The target was the SH3 domain-binding glutamic acid-rich-like protein of jawed vertebrates: MVIKVFIASSSGSTAIKKQQQDIMGFLTVNKIDFEECDIVTSEDNRKWMREHVPEDFRPTTGVPLPPQIFNEEHYCGNYEAFFDAREEHAVYAFLGLTAPPGSKEAEALTRREQQ

The starting binder was a nanobody: QVQLVESGGGLVQAGGTLKLSCAASGSISSFFTMAWYRQAPGKQRELVASINVISLTRYADSVKGRFTISKDNAENTLYLRMNSLKPEDTAVYYCKATRPLGEKWYDYWGQGTQVTVSS

This is the structural model for those sequences.
């Protein structure tokens, strides 16, 4: 399985830059392999992202903005969704991955199944 | 293997309300996505609504504002509350659950429940 993070390498937005760094930093620290899909340098990445982000996750303008997270072709979410998943200790499930044994995420999953 | 069983379908007059349930034989908290699909006679199966592990929802344009998807992890049940029903909502409604196991993605489908909306 390949986690794909769609990003803008030359965004003028400080918020987008920080969000991209937060996501990619988390993945790196947790040794989660991912592919960085730059929409500035690749028109195919830009078109693919715009076509595959569900309409409910688009801004009022209808044009989705990076960062966007996929597991292969399966949409995981945007930065807000990632942030919420991290606060709930559900990031691995959010990414469609198995939480490492003994992790806080694995314990949280076990507690939810037992409720 | 996971079994999904839909219930709550039936005959209802236009403008009416129904609540569909999808009972899973196992825990639903590990599914990447759960969804409702529908299929009218002679048409392709279409997505109605989906919900992910952190309760992010998605709706087909034709049902936005009228239908609500939800789930109850404790009851291992997915729901679809359908308000302001129209004759064009007439279809067999299917529950779908999707998760990865190892390196493969697995889809599970219910057998469907009939919804008929009379004018």
């Amino acid at each position: 399985m390949v986690i794909k993070v769609f990003i803008a390498s030359s965004s003028g937005s400080t918020a987008i830059k920080k969000q991209q760094q937060d996501i990619m930093g988390f993945l790196t620290v947790n040794k989660i392999d991912f592919e960085e899909c730059d929409i500035v340098t690749s028109e195919d990445n830009r078109k693919w992202m715009r076509e595959h982000v569900p309409e409910d996750f688009r801004p009022t303008t209808g044009v989705p903005l990076p960062p966007q997270i996929f597991n292969e072709e399966h949409y995981c979410g945007n930065y807000e969704a990632f942030f919420d998943a991290r606060e709930e200790h559900a990031v691995y499930a959010f990414l469609g991955l198995t939480a490492p044994p003994g992790s806080k995420e694995a314990e949280a999953l076990t507690r939810r199944e037992q409720q | 293997q996971v079994q999904l069983v839909e219930s709550g379908g039936g005959l209802v007059q236009a403008g009416g309300t129904l609540k569909l349930s999808c009972a899973a034989s196992g825990s639903i908290s590990s599914f990447f996505t759960m969804a409702w699909y529908r299929q009218a006679p002679g048409k392709q199966r279409e997505l109605v609504a989906s919900i992910n592990v952190i309760s992010l929802t998605r709706y087909a344009d034709s049902v936005k504002g009228r239908f609500t998807i939800s789930k109850d992890n404790a009851e291992n049940t997915l729901y679809l509350r359908m308000n302001s029903l129209k004759p064009e909502d007439t279809a067999v409604y299917y529950c779908k659950a999707t998760r990865p196991l190892g390196e493969k993605w697995y889809d599970y489908w219910g057998q469907g429940t009939q919804v008929t909306v009379s004018s």

The site included the target's strand residues Asn71 and His74 to Cys76, helical residues such as Ala81, Ala85, Phe94 and Glu113, and loop residues such as Met1, Asp56 and Phe57. Numbering is sequential along each chain, without an antibody scheme. All structures and outcomes here were computed, and none was measured. Each step made one replacement in the parent sequence, the best design up to that point.

## Step 1: Glu103

Changing glutamate 103 to isoleucine gave the target a far looser predicted partner. In CDR3, the glutamate had hydrogen-bonded to the backbone of the target's Met1. Isoleucine cannot make that bond, and the variant had no reliable pose.

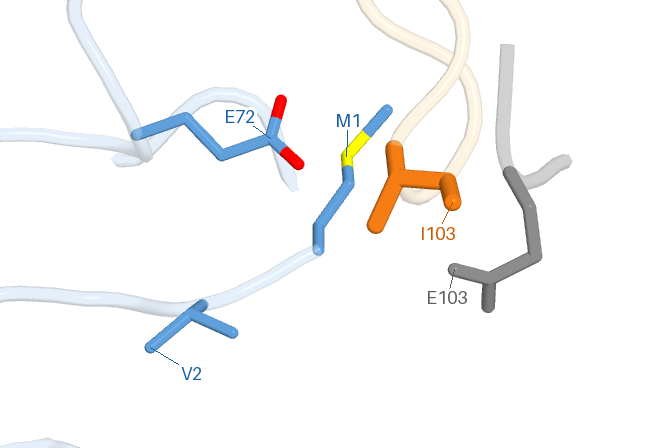
Glutamate 103 (gray) to isoleucine (orange), laid onto the parent's pose, with target residues Met1, Val2 and Glu72 (blue). Throughout, dashed lines are the polar contacts of just the one model drawn; the text counts only contacts that most of the models share.

## Step 2: Leu56

With leucine 56 changed to phenylalanine, binding was expected to decrease. This CDR2 leucine had rested on the target's Phe57, whereas the ring only grazed its Asp84. Despite gains elsewhere, the binder's Val53 and Ile54 both left the target's Phe94, suggesting that the extra bulk unsettled the loop.

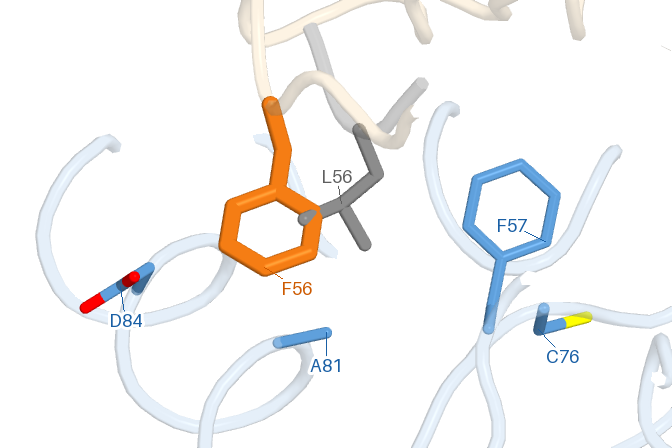
Leucine 56 to phenylalanine, with target residues Phe57, Ala81 and Asp84.

## Step 3: Leu56

Changing leucine 56 to proline left the parent sequence much the better predicted binder. No dependable pose emerged. Proline may have fallen short of the target's Phe57 or constrained the CDR2 backbone.

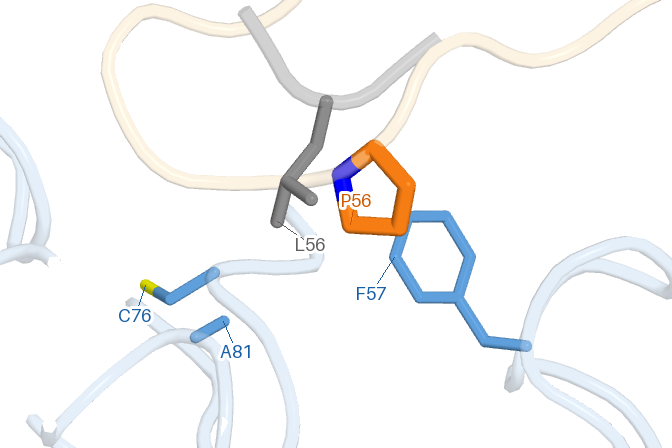
Leucine 56 to proline, laid onto the parent's pose, with target residues Phe57, Cys76 and Ala81.

## Step 4: Phe32

Phenylalanine 32 to leucine was a heavy loss for predicted binding. The CDR1 ring had lain against the target's His74, Cys76 and Gly96. The variant could not be placed with confidence, so a smaller, nonaromatic hydrophobe apparently did not suffice.

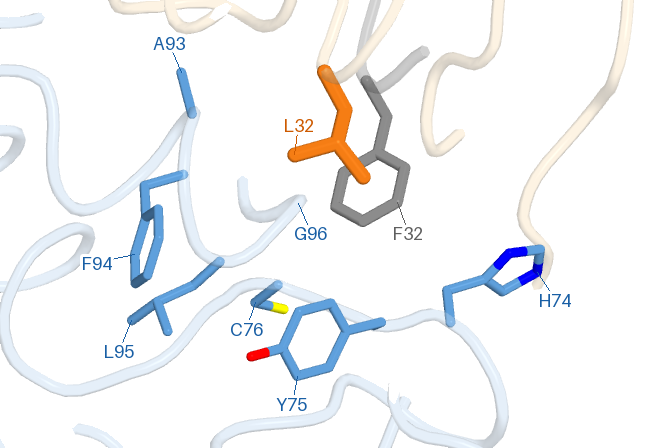
Phenylalanine 32 to leucine, with target residues including His74, Cys76 and Gly96.

## Step 5: Arg58

Changing arginine 58 to serine made a stronger predicted binder, which became the parent sequence. The CDR2 arginine had touched the target's Pro54, while serine sat against its Asp56 and hydrogen-bonded to it. A short hydroxyl group seemed to suit that carboxylate. The binder's Ser29 also gained contact with the target's Arg112 and Glu113, and its Ala74 formed a backbone hydrogen bond with the target's Gln115.

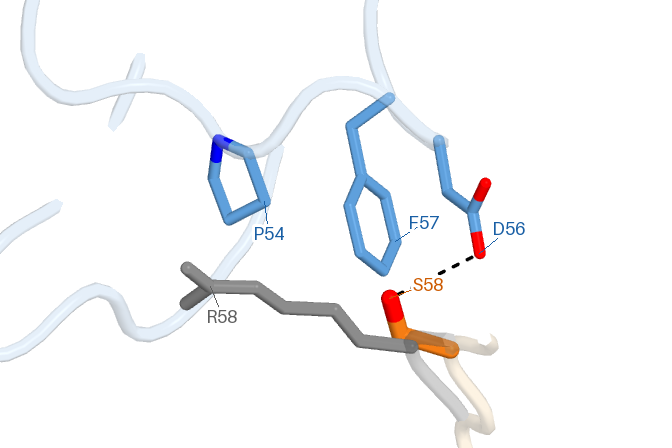
Arginine 58 to serine, with target residues Pro54, Asp56 and Phe57.

## Step 6: Leu56

With leucine 56 changed to proline in the new parent sequence, the modelled target was engaged far worse. The leucine had still met the target's Phe57, and proline again yielded no trustworthy pose.

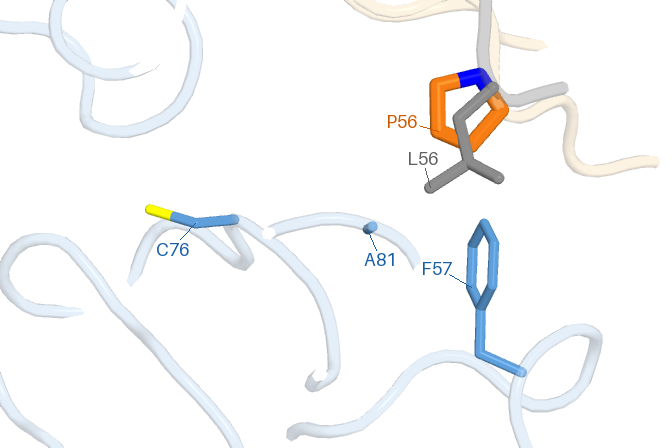
Leucine 56 to proline, with target residues Phe57, Cys76 and Ala81.

## Step 7: Asn52

Changing asparagine 52 to aspartate produced a much looser predicted partner. This CDR2 residue had only brushed the target's Cys76 and Phe94, yet the variant found no convincing pose. A negative charge may have been costly beside these nonpolar residues.

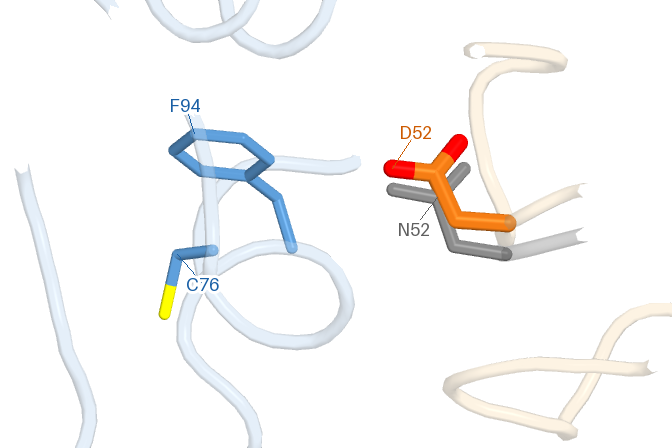
Asparagine 52 to aspartate, with target residues Cys76 and Phe94.

## Step 8: Phe32

With phenylalanine 32 changed to tryptophan, predicted binding fell. The larger ring kept the target's His74 and Cys76, exchanged Gly96 for Tyr75 and hydrogen-bonded to the Phe94 backbone. However, the binder's Val53 lost the target's Phe94, and its Ile54 lost Ala81. Tryptophan probably fitted at its neighbors' expense.

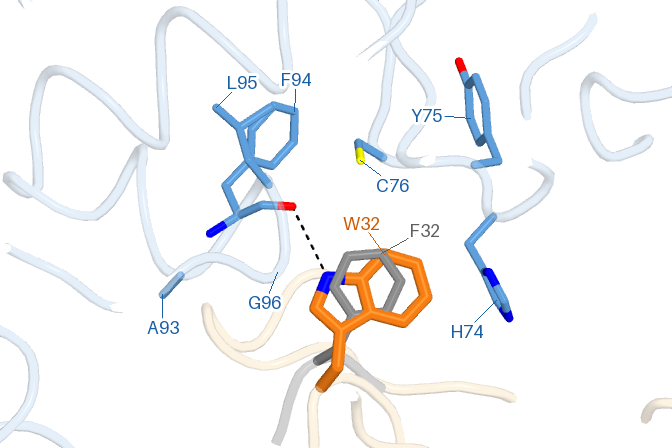
Phenylalanine 32 to tryptophan, with target residues including His74, Tyr75, Cys76 and Phe94.

## Step 9: Phe32

Changing phenylalanine 32 to asparagine left the parent sequence far ahead in predicted binding. The pose became uncertain, plausibly because a small amide could not cover the target's His74, Cys76 and Gly96 as the ring had.

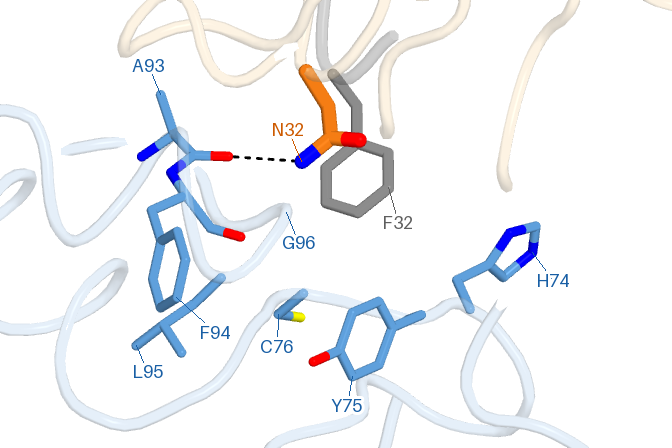
Phenylalanine 32 to asparagine, with target residues including His74, Cys76 and Gly96.

## Step 10: Ser30

Serine 30 to threonine was about neutral for predicted binding and was not kept. The CDR1 serine had skimmed the target's Leu109 and Glu113, and threonine skimmed only Glu113. Both seemed too short to contribute much.

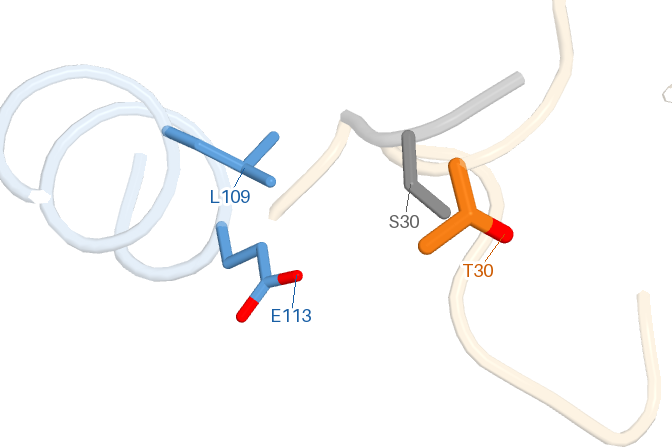
Serine 30 to threonine, with target residues Leu109 and Glu113.

## Step 11: Ser29

Changing serine 29 to proline gave a roughly equal predicted binder, so the parent sequence stayed. Serine had leaned on the target's Arg112 and Glu113, while proline hardly reached Glu113. A new hydrogen bond from the binder's Ser30 backbone to that glutamate may have compensated.

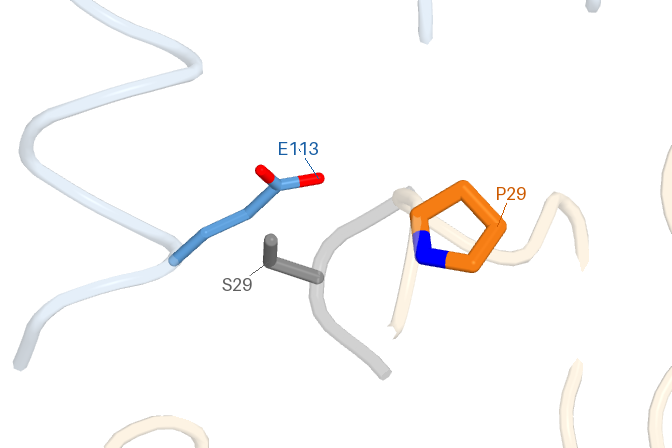
Serine 29 to proline, with the parent laid onto the new pose and target residue Glu113.

## Step 12: Leu56

With leucine 56 changed to phenylalanine, now alongside Ser58, the modelled target was engaged less well. This time the ring kept the target's Phe57 and added Glu80 and Ala81, but the binder's Ser29 and Ala74 lost their contacts near the target's C-terminus. As in step 2, the bulk seemed to cost contacts elsewhere.

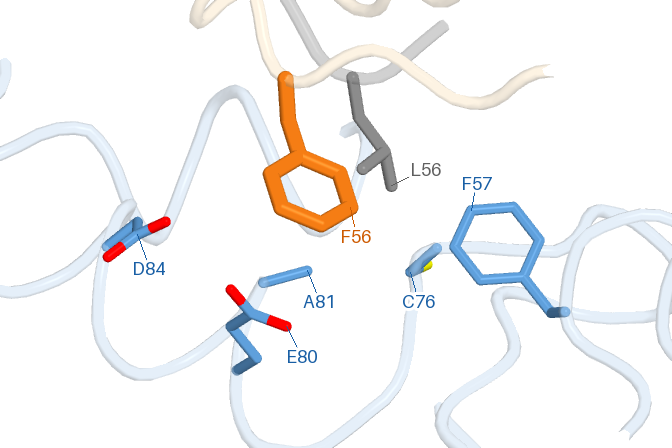
Leucine 56 to phenylalanine, with target residues including Phe57, Glu80 and Ala81.

## Step 13: Glu103

Changing glutamate 103 to serine left the target a far looser predicted partner. The hydrogen bond to the target's Met1 backbone gave way to a faint touch. Since isoleucine also fared badly, glutamate's combination of reach and charge probably mattered.

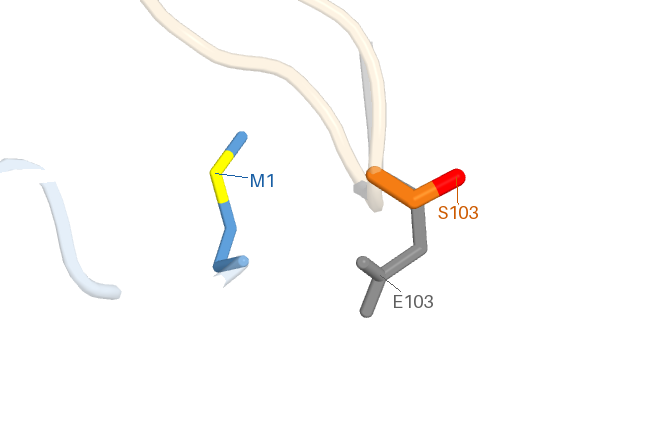
Glutamate 103 to serine, with target residue Met1.

## Step 14: Trp105

With tryptophan 105 changed to glutamine, binding was expected to drop sharply. This CDR3 tryptophan had packed against the target's Met1, Asn71 and His74 and hydrogen-bonded to Glu72 and His74. Glutamine can form hydrogen bonds but lacks the broad ring, which may explain why no credible pose remained.

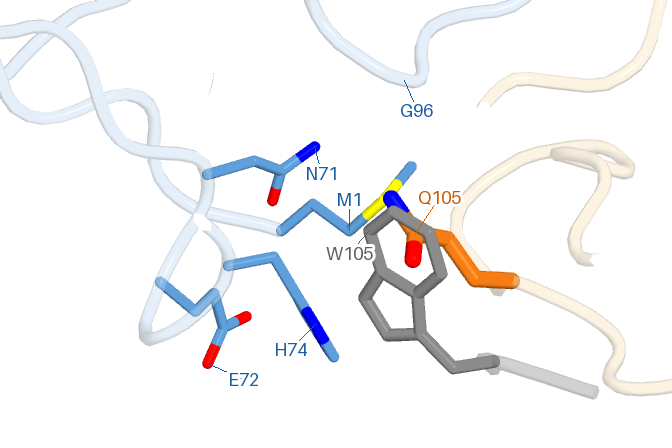
Tryptophan 105 to glutamine, with target residues including Met1, Asn71, Glu72 and His74.

## Step 15: Ser30

Changing serine 30 to arginine outperformed the parent sequence in predicted binding and was carried forward. Where serine had made only glancing contact, arginine lay along the target's Leu109 and formed a salt bridge with Glu113. Its length and positive charge likely supplied what threonine could not.

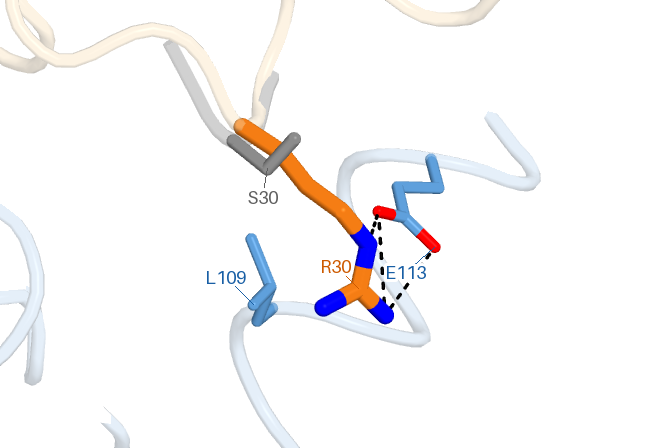
Serine 30 to arginine, with target residues Leu109 and Glu113.

## Step 16: Ser29

Serine 29 to alanine was a winner for predicted binding and entered the parent sequence. Both residues rested on the target's Glu113, so the local contacts did not explain the gain. Elsewhere, the binder's Ile54 reached the target's Glu88, and its Trp105 regained a hydrogen bond to Glu72 lost in step 15.

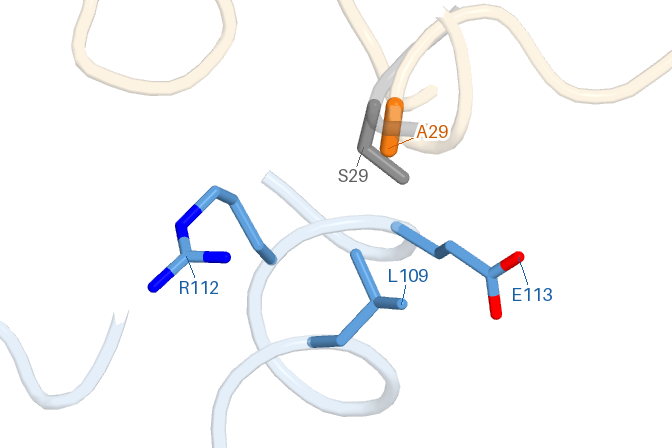
Serine 29 to alanine, with target residues Leu109, Arg112 and Glu113.

## Step 17: Tyr59

Changing tyrosine 59 to lysine made an about equally good predicted binder and was not adopted. Both residues hydrogen-bonded to the target's Asp56 through their backbone, which probably made the side chain at this CDR2 position secondary.

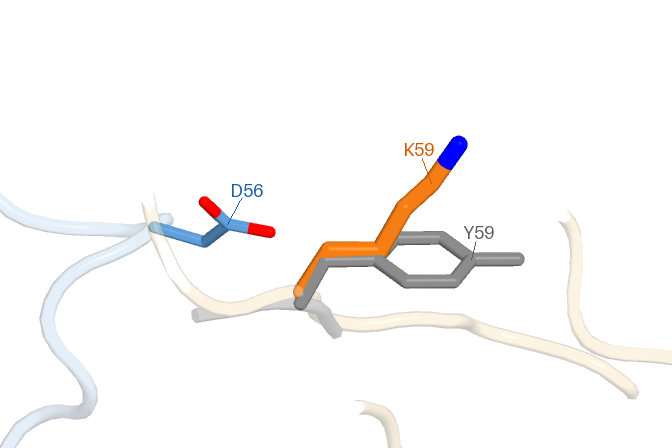
Tyrosine 59 to lysine, with target residue Asp56.

## Step 18: Ile54

With isoleucine 54 changed to valine, the modelled target was engaged about as well, and isoleucine stayed. The shorter CDR2 side chain kept the target's Ala85 and Phe94 but lost Ala81 and Glu88. New contacts, including a hydrogen bond from the binder's Asn52 to the target's Cys76 backbone, may have offset this.

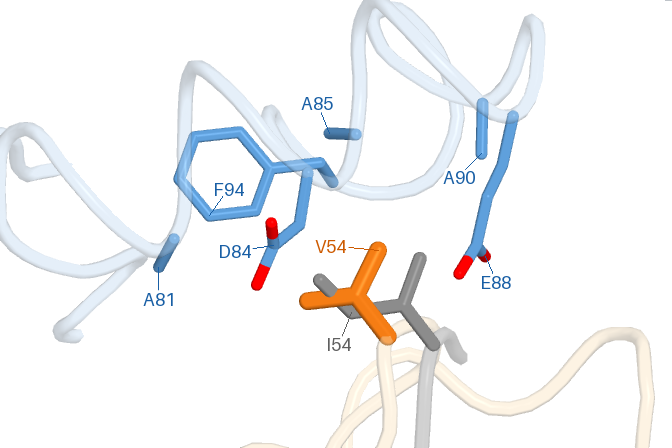
Isoleucine 54 to valine, with target residues including Ala81, Ala85, Glu88 and Phe94.

## Step 19: Gly102

Changing glycine 102 to asparagine left predicted binding essentially unchanged and was not retained. The CDR3 glycine had scarcely touched the target's Met1, and asparagine made no lasting contact. The binder's Glu103 lost its hydrogen bond to Met1 without evident cost, so that bond alone may not explain steps 1 and 13.

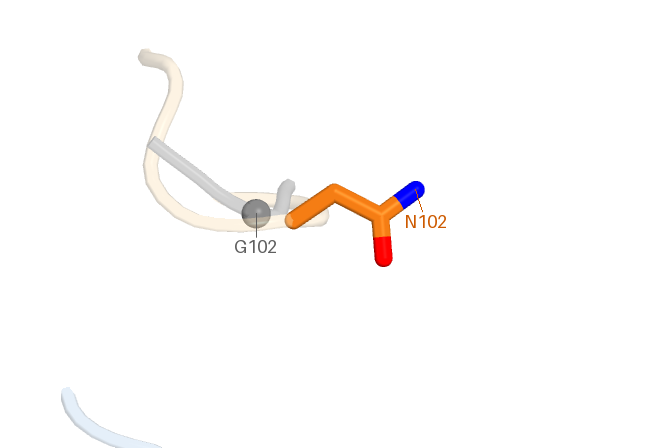
Glycine 102 to asparagine, with no target residue close enough to be drawn.

## What the predictions favored

The best design came from step 16 and combined arginine 58 to serine, serine 30 to arginine and serine 29 to alanine. It had a confidently modelled interface and far better predicted binding than the start.

Its sequence was: QVQLVESGGGLVQAGGTLKLSCAASGSIARFFTMAWYRQAPGKQRELVASINVISLTSYADSVKGRFTISKDNAENTLYLRMNSLKPEDTAVYYCKATRPLGEKWYDYWGQGTQVTVSS

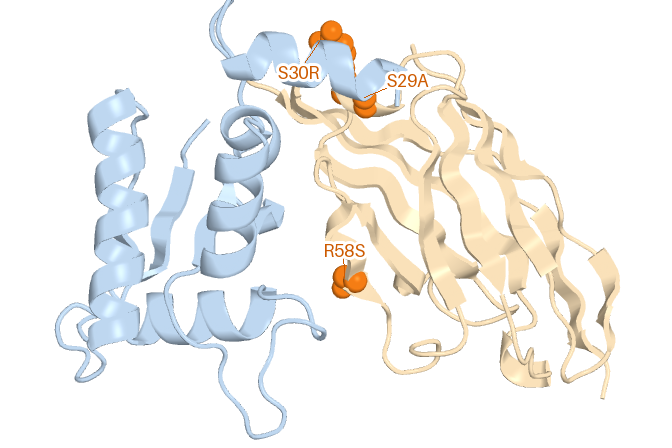
The final complex, with the target pale blue, the binder pale orange and side chains differing from the start as orange spheres.

The predictions favored aromatic anchors in the binder: Phe32 against the target's His74, Cys76 and Gly96, and Trp105 against its Met1, Asn71 and His74. They also favored glutamate at binder position 103 near the target's Met1, leucine at 56 on its Phe57, and a branched hydrophobe at 54 against its Ala85 and Phe94. The gains came from a short hydroxyl at binder position 58 beside the target's Asp56, a long positive side chain at 30 reaching its Glu113, and alanine at 29.

Binder positions 59 and 102 tolerated the replacements tried. The predictions argued against smaller or larger residues at 32, proline or phenylalanine at 56, a negative charge at 52, and giving up Glu103 or Trp105.